Substitutions in a nanobody against toxin ParE1/3/4

The target is toxin ParE1/3/4 from Enterobacterales: MGTFTLTDDAKEDLKEVKAYSLQHWNSAITRVYLQGMRNTMQIVADNDMGIDISAETWPGILCWPYERHSFFFVRVKGVIQVIGILHQSRLPKVLLKRRPA

The starting nanobody, numbered sequentially like the target, is: QVQLQESGGGLVQAGGSLRLSCAASGRTSNIRYMGWYRQAPGKEREFVATISLDLRPYYADSVKGRFTISRDNAKNTVYLQMNSLKPEDTAVYYCAAIAPIYGSGGRPFLDANIYWGQGTQVTVSS

Structure prediction before any mutation:
């Protein structure tokens, strides 16, 4: 069984997704959406899944879609660290300022 | 840019088997993953199985050992063999294709990250 964690930046992204969803829908819809996203992160962590987007970001970055968003992560020894969550209309290159030095 | 057409759903007794098919047409050369999700009434859509471009299969824990995903590259078709079906497998099953939209010149994620079929009903009676 794999494990996932979120960086501080990804936690902020998730808060923005939550806030937008609460503003436009309701708490019940928002809860289901966020639960589905966490479940998807768990599935990706449990399996060797991911789309390599190194060309748009930097080496080692993978992504996976969930509904209207994608989450972006690195994988080390069965653990994924989610570094960003973007609406599908955004380019992955907006993550470049999050690249470790 | 990708159209997906499912078939093979139906009504079956618990313990029975069904085989779902999904044919892809359109811009199929960029498909990285093809697979299946399902949605039961009142529940969110959940992952069932996917198969990568290099033919590696992945399964949700709830279906491991009972379901087998496979692909016929000549027909651009993915299959889901479902054995030992249980009433909790009752759902609409959706074919899904994940195709990156990254092209030369930095194409945005403006198109769909996931392409979906129309769905096929699977009903497992006890």
């Amino acid at each position: 069984m794999g494990t996932f964690t979120l960086t501080d930046d990804a936690k902020e992204d998730l808060k923005e997704v939550k806030a937008y969803s609460l503003q436009h829908w309701n708490s019940a819809i928002t809860r289901v959406y966020l639960q589905g996203m966490r479940n998807t992160m768990q599935i990706v962590a449990d399996n060797d899944m991911g789309i390599d987007i190194s060309a748009e970001t930097w080496p080692g970055i993978l992504c996976w879609p969930y509904e209207r968003h994608s989450f972006f992560f690195v994988r080390v020894k069965g653990v994924i660290q989610v570094i960003g969550i973007l609406h599908q209309s955004r380019l992955p290159k907006v993550l470049l300022k999050r690249r470790p030095a | 840019q990708v159209q997906l057409q499912e078939s093979g759903g139906g009504l079956v007794q618990a313990g029975g088997s069904l085989r779902l098919s999904c044919a892809a047409s359109g811009r199929t050369s960029n498909i990285r993953y093809m697979g299946w999700y399902r949605q039961a009434p009142g529940k969110e859509r959940e992952f069932v199985a996917t198969i990568s471009l290099d033919l590696r299969p992945y399964y949700a824990d709830s279906v491991k050992g009972r379901f087998t995903i496979s692909r016929d590259n000549a027909k651009n078709t993915v299959y889901l063999q479902m054995n030992s079906l249980k009433p909790e497998d009752t759902a609409v099953y959706y074919c899904a294709a994940i195709a990156p939209i990254y092209g030369s010149g930095g194409r945005p994620f403006l198109d769909a990250n996931i392409y979906w079929g129309q769905g096929t009903q699977v009903t497992v009676s006890s």

All structures and binding effects here are computed rather than measured, and may be mistaken.

Problem. In the binder's CDR3 loop, Phe109 rests against target Pro92. Relative to the starting design, is the p.Phe109His candidate predicted to bind more tightly or more loosely?

Solution. Neither; predicted affinity is about the same, so the start remains the running best. Histidine only grazes target Ile53 and Glu56, suggesting that the Pro92 contact is dispensable.

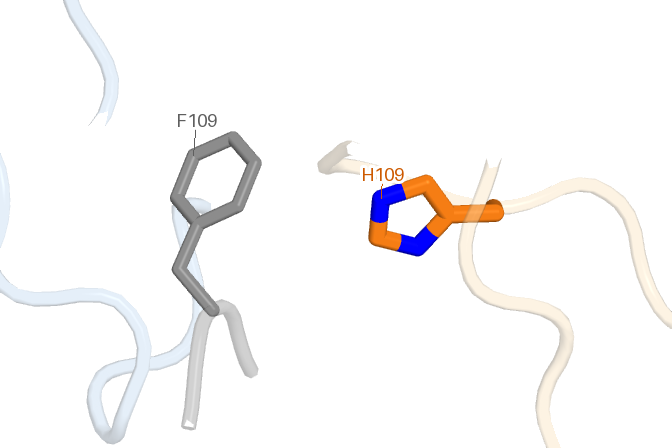
An overlay shows p.Phe109His, old side chain gray and new orange, with no target residue (blue elsewhere) near enough to draw. In every panel, a dashed line is a polar contact in that particular model; the text follows the consensus of the predictions, so the two can differ.

Problem. Binder Tyr33, in CDR1, hydrogen-bonds to the backbone of target Gly50 and packs against Ile51 and Trp64. If we make p.Tyr33Leu, do we lose affinity?

Solution. Yes, predicted affinity falls sharply, and tyrosine stays. No reliable bound structure emerges. Leucine lacks both the aromatic ring and the hydroxyl, and either loss could matter.

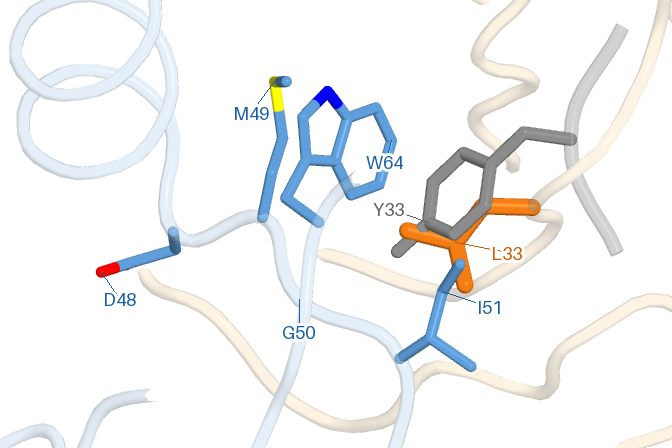
The p.Tyr33Leu site appears with target Met49, Gly50, Ile51 and Trp64.

Problem. Binder Thr50, in CDR2, touches target Met49. A quick question: does p.Thr50Ile make the nanobody bind better?

Solution. No, modelled binding stays about the same, and threonine is kept. Isoleucine reaches target Trp64 as well as Met49, but the extra nonpolar contact apparently adds little.

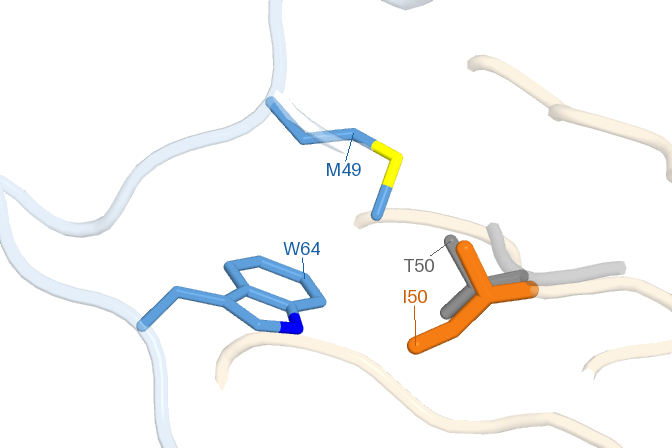
Target Met49 and Trp64 are drawn beside p.Thr50Ile.

Problem. Binder Ile98, in CDR3, sits against target Ile51, Trp64 and Pro65. Does p.Ile98Gln strengthen binding?

Solution. No, predicted binding gets much weaker, and the candidate is dropped. It cannot be placed on the target with confidence. A polar amide probably suits this hydrophobic patch poorly, giving up water without finding hydrogen-bond partners.

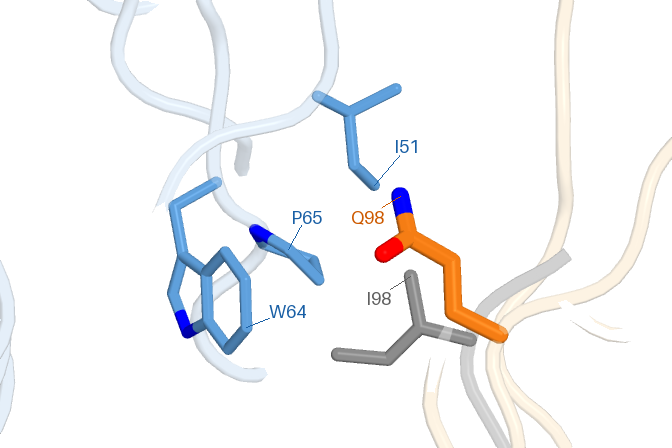
Laid onto the earlier pose, p.Ile98Gln appears with target Ile51, Trp64 and Pro65.

Problem. Binder Asn113, in CDR3, only brushes target Pro65 and Gln88. Is the p.Asn113Glu candidate predicted to bind more strongly?

Solution. No, it appears comparable, and the running best stands. Glutamate touches the same pair just as lightly. Elsewhere, the backbone of binder Ala112 gains a hydrogen bond to target Ser70, while binder framework residue Glu44 loses its packing against target Val32.

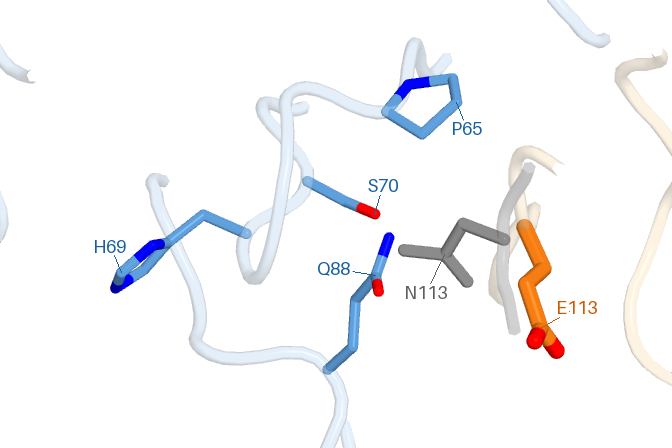
The p.Asn113Glu site appears with target Pro65, His69, Ser70 and Gln88.

Problem. Binder Gly106, in CDR3, has no lasting contact with the target. Relative to the running best, is p.Gly106Leu a tighter or a looser binder?

Solution. Neither; computed affinity roughly matches, so glycine stays. Leucine finds no consistent partner either. Binder Tyr102 picks up target Phe72 while binder Ile98 loses target Ile51, changes that may offset each other.

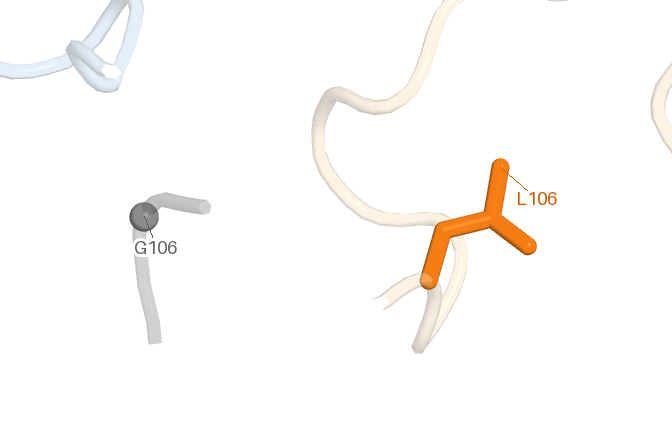
An overlay shows p.Gly106Leu, with no target residue near enough to draw.

Problem. Return to binder Ile98, lying against target Ile51, Trp64 and Pro65. If we make p.Ile98Trp, do we lose affinity?

Solution. Yes, predicted affinity drops steeply, and the running best is unchanged. There is no trustworthy pose to inspect, but tryptophan is plausibly too bulky. Hydrophobic character alone does not seem to be enough here.

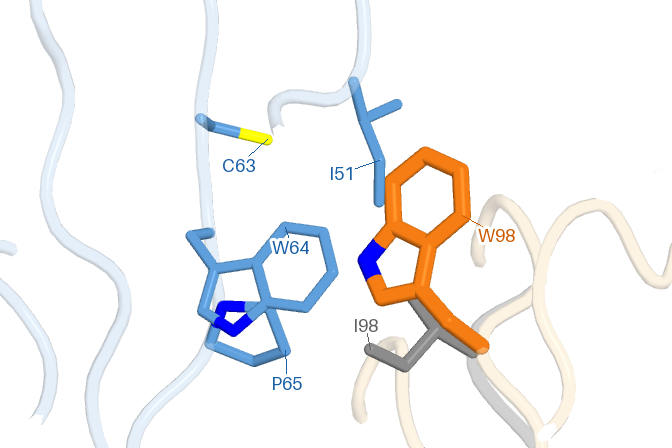
Laid onto the earlier pose, p.Ile98Trp appears with target Ile51, Cys63, Trp64 and Pro65.

Problem. Consider binder Asn113 again, with its glancing contacts to target Pro65 and Gln88. Does p.Asn113Arg make the nanobody bind better?

Solution. Yes, predicted binding goes up, and this candidate becomes the running best. Arginine lies against target Gln88 and hydrogen-bonds to its backbone. Binder Ala112 also gains packing with target Pro65 and a backbone hydrogen bond to Ser70. Glutamate produced that Ser70 bond without benefit, so arginine's reach to the Gln88 loop is the likelier explanation.

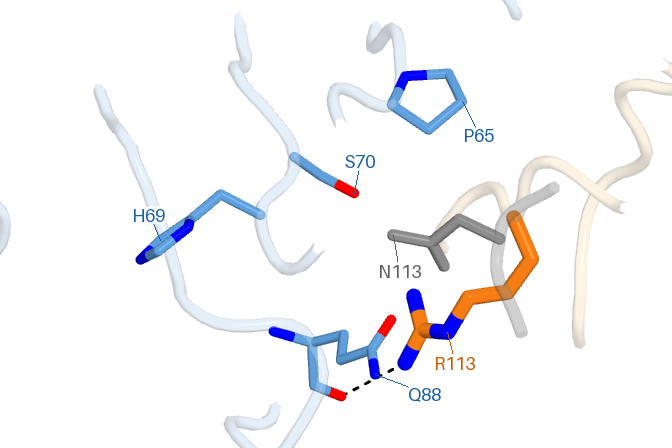
Target Pro65, His69, Ser70 and Gln88 are drawn around p.Asn113Arg.

Problem. Binder Tyr33 now contacts target Met49, Ile51 and Trp64, and still hydrogen-bonds to the Gly50 backbone. Does p.Tyr33Val strengthen binding?

Solution. No, modelled binding gets far weaker, and tyrosine is retained. As with leucine, no dependable pose results. Both outcomes suggest that a smaller aliphatic group cannot replace a ring that packs broadly and also carries a hydrogen-bonding hydroxyl.

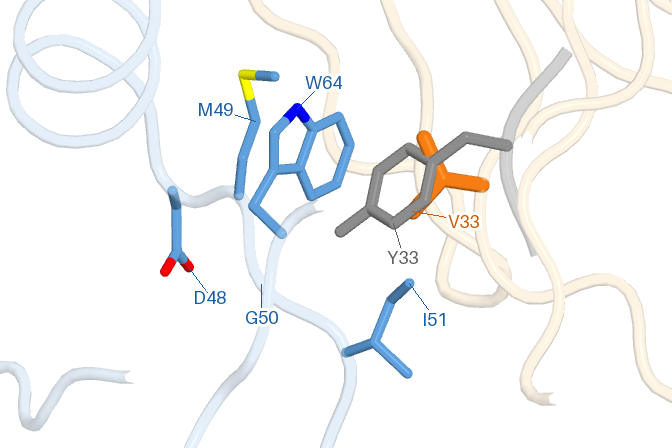
The p.Tyr33Val site appears with target Met49, Gly50, Ile51 and Trp64.

Problem. Binder Ile114, in CDR3, leans on Pro65 in a target strand. Is the p.Ile114Arg candidate predicted to bind more strongly?

Solution. No, it appears to bind more weakly, so isoleucine stays. Arginine still meets Pro65, but binder Thr50 loses target Met49, and binder Ala112 loses its bond to target Ser70. The long, charged side chain may disturb how the nanobody sits.

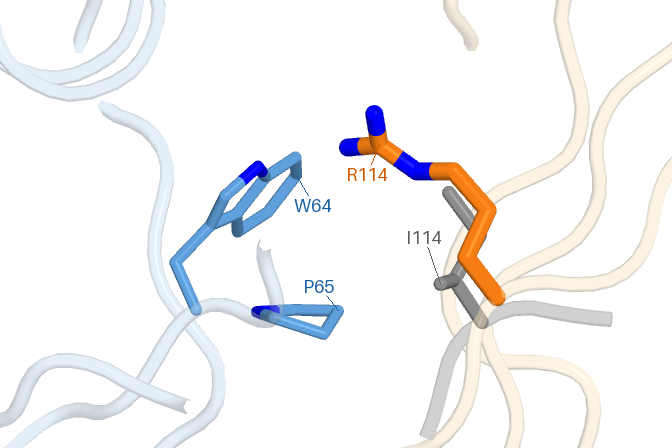
Target Trp64 and Pro65 are drawn beside p.Ile114Arg.

Problem. Binder Ile98 still touches target Ile51, Trp64 and Pro65. Relative to the running best, is p.Ile98Val a tighter or a looser binder?

Solution. Tighter, by prediction, and Val98 joins Arg113 in the running best. Valine keeps the same partners, so the contacts alone do not explain the gain. Taken with glutamine and tryptophan, it suggests a cramped nonpolar site where a slightly smaller branched residue fits more easily.

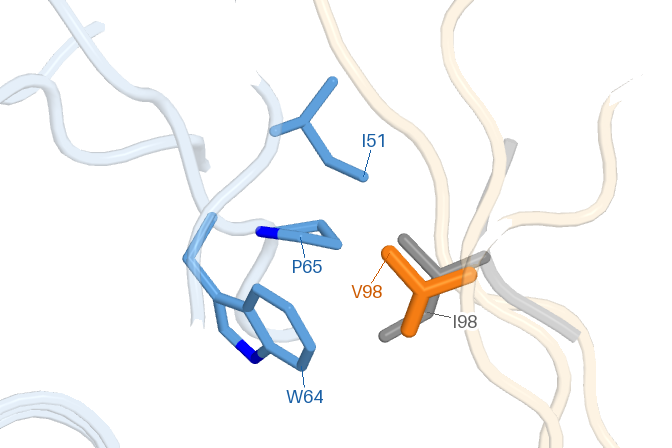
The p.Ile98Val site appears with target Ile51, Trp64 and Pro65.

Problem. Binder Arg113 lies along target Gln88 and hydrogen-bonds to its backbone. If we make p.Arg113Lys, do we lose affinity?

Solution. Yes, computed affinity falls, and arginine is kept. Lysine loses Gln88 and merely skims target Pro65. Since both residues are positive, the shape and hydrogen-bond donors of arginine's guanidinium group probably matter more than charge alone.

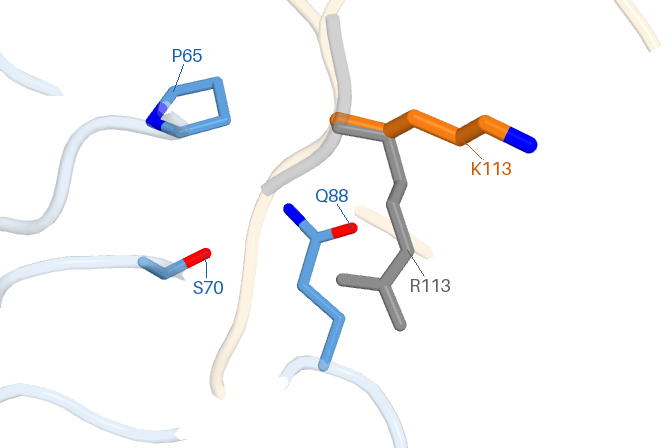
Target Pro65, Ser70 and Gln88 are drawn around p.Arg113Lys.

Problem. Binder Phe109 now rests against target Pro92 and Leu96. Another quick question: does p.Phe109Asn improve binding?

Solution. No, predicted binding stays about level, and phenylalanine remains. Asparagine gives up that packing for a faint touch on target Glu56. Like histidine, it suggests that this position tolerates quite different side chains.

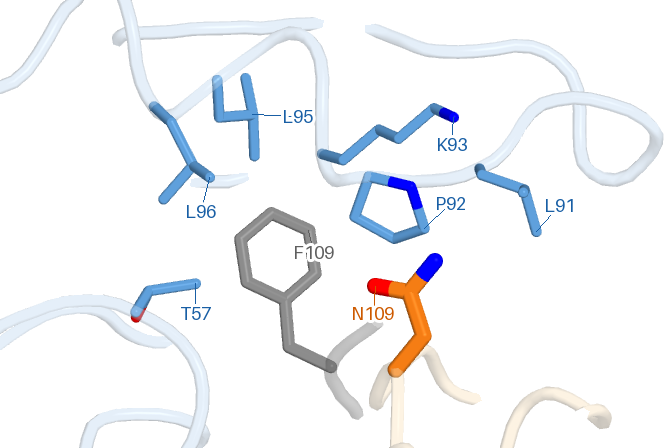
The p.Phe109Asn site appears with target residues including Leu91, Pro92 and Leu96.

Problem. Binder Arg113 retains its packing and backbone hydrogen bond at target Gln88. Does p.Arg113Gln strengthen binding?

Solution. No, binding is expected to weaken, and the running best holds. Glutamine makes only marginal contact with target Pro65 and Gln88. A salt bridge appears between binder Arg107 and target Glu56, but apparently does not make up for the lost hold on Gln88.

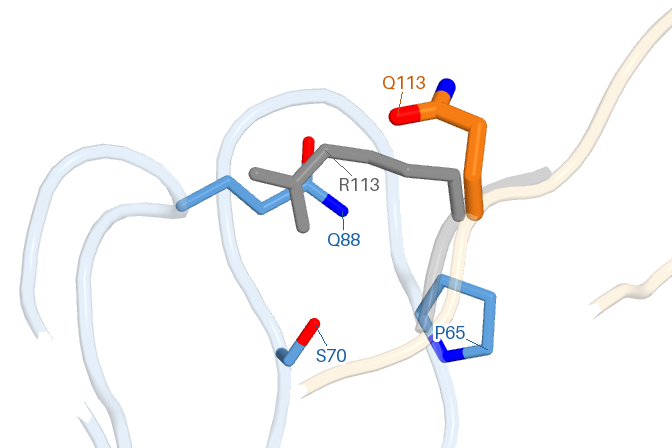
Target Pro65, Ser70 and Gln88 are drawn beside p.Arg113Gln.

Problem. Binder Asp111, in CDR3, hydrogen-bonds to Ser70 in a target strand. Is the p.Asp111Gly candidate predicted to bind more strongly?

Solution. Yes, it appears to bind more strongly, and Gly111 is carried forward. Glycine only brushes target Ser70 and Pro92. Binder Tyr33 gains packing with target Gly50, and binder Phe109 with target Glu56. Meanwhile, binder Tyr33 and Ala112 lose target Ile51, and binder Arg56 loses its salt bridge to target Asp48. These exchanges give no clear explanation; glycine may let the loop settle, or spare it the cost of partly burying a charge.

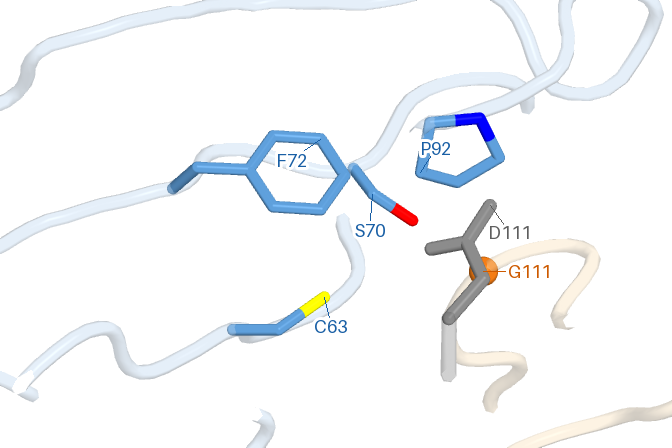
The p.Asp111Gly site appears with target Cys63, Ser70, Phe72 and Pro92.

Problem. In this background, binder Arg113 packs against and hydrogen-bonds to target Gln88. Relative to the running best, is p.Arg113Leu a tighter or a looser binder?

Solution. Looser, by prediction, so arginine stays. Leucine scarcely reaches target Pro65 and Gln88, and its side chain cannot hydrogen-bond. Binder Glu44 gains contact with target Val32, and the binder's Ala112 backbone bonds to target Gln88, but these seem not to compensate.

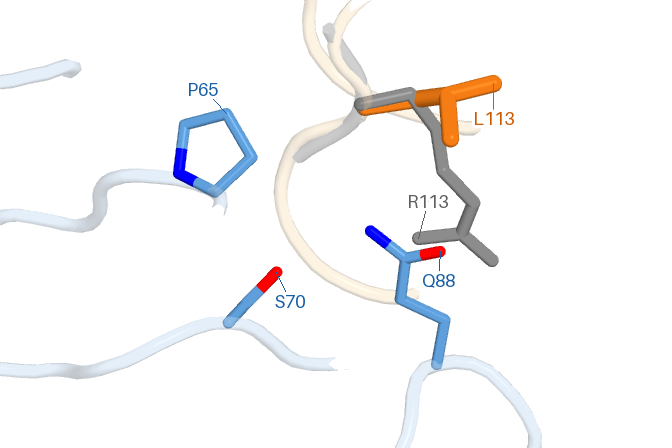
Target Pro65, Ser70 and Gln88 are drawn around p.Arg113Leu.

The best design overall combines p.Ile98Val, p.Asp111Gly and p.Asn113Arg. It has a confidently modelled interface and is predicted to bind far better than the start. Its sequence is: QVQLQESGGGLVQAGGSLRLSCAASGRTSNIRYMGWYRQAPGKEREFVATISLDLRPYYADSVKGRFTISRDNAKNTVYLQMNSLKPEDTAVYYCAAVAPIYGSGGRPFLGARIYWGQGTQVTVSS

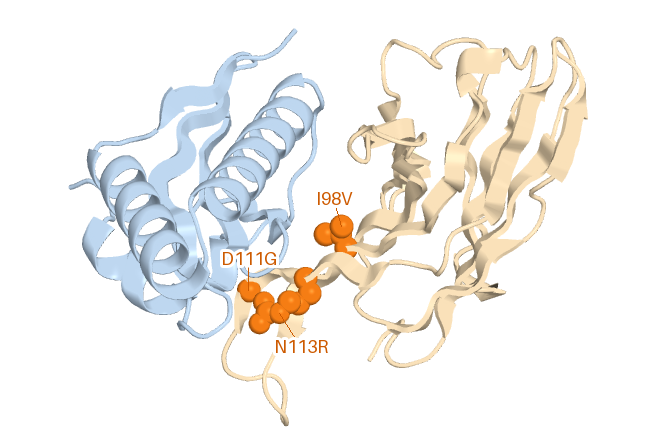
The whole complex shows the target in pale blue and the binder in pale orange, with side chains that differ from the start as orange spheres.

What does this target want from a binder? The predictions favor close-fitting cover for its Ile51, Trp64 and Pro65 patch. Binder position 98 does best with small, nonpolar valine, and position 33 with tyrosine, which also bonds to the target's Gly50 backbone. Nearby, binder Tyr58 meets target Asn47 to Met49 and binder Phe47 meets target Ile43, though neither position is varied here.

Further along CDR3, the predictions favor glycine at 111, arginine at 113 to engage target Gln88, and isoleucine at 114 against target Pro65. Binder positions 50, 106 and 109 tolerate the substitutions tried. The predictions argue against glutamine or bulky tryptophan at 98, smaller aliphatic residues at 33, arginine at 114, and replacing Arg113, even with lysine.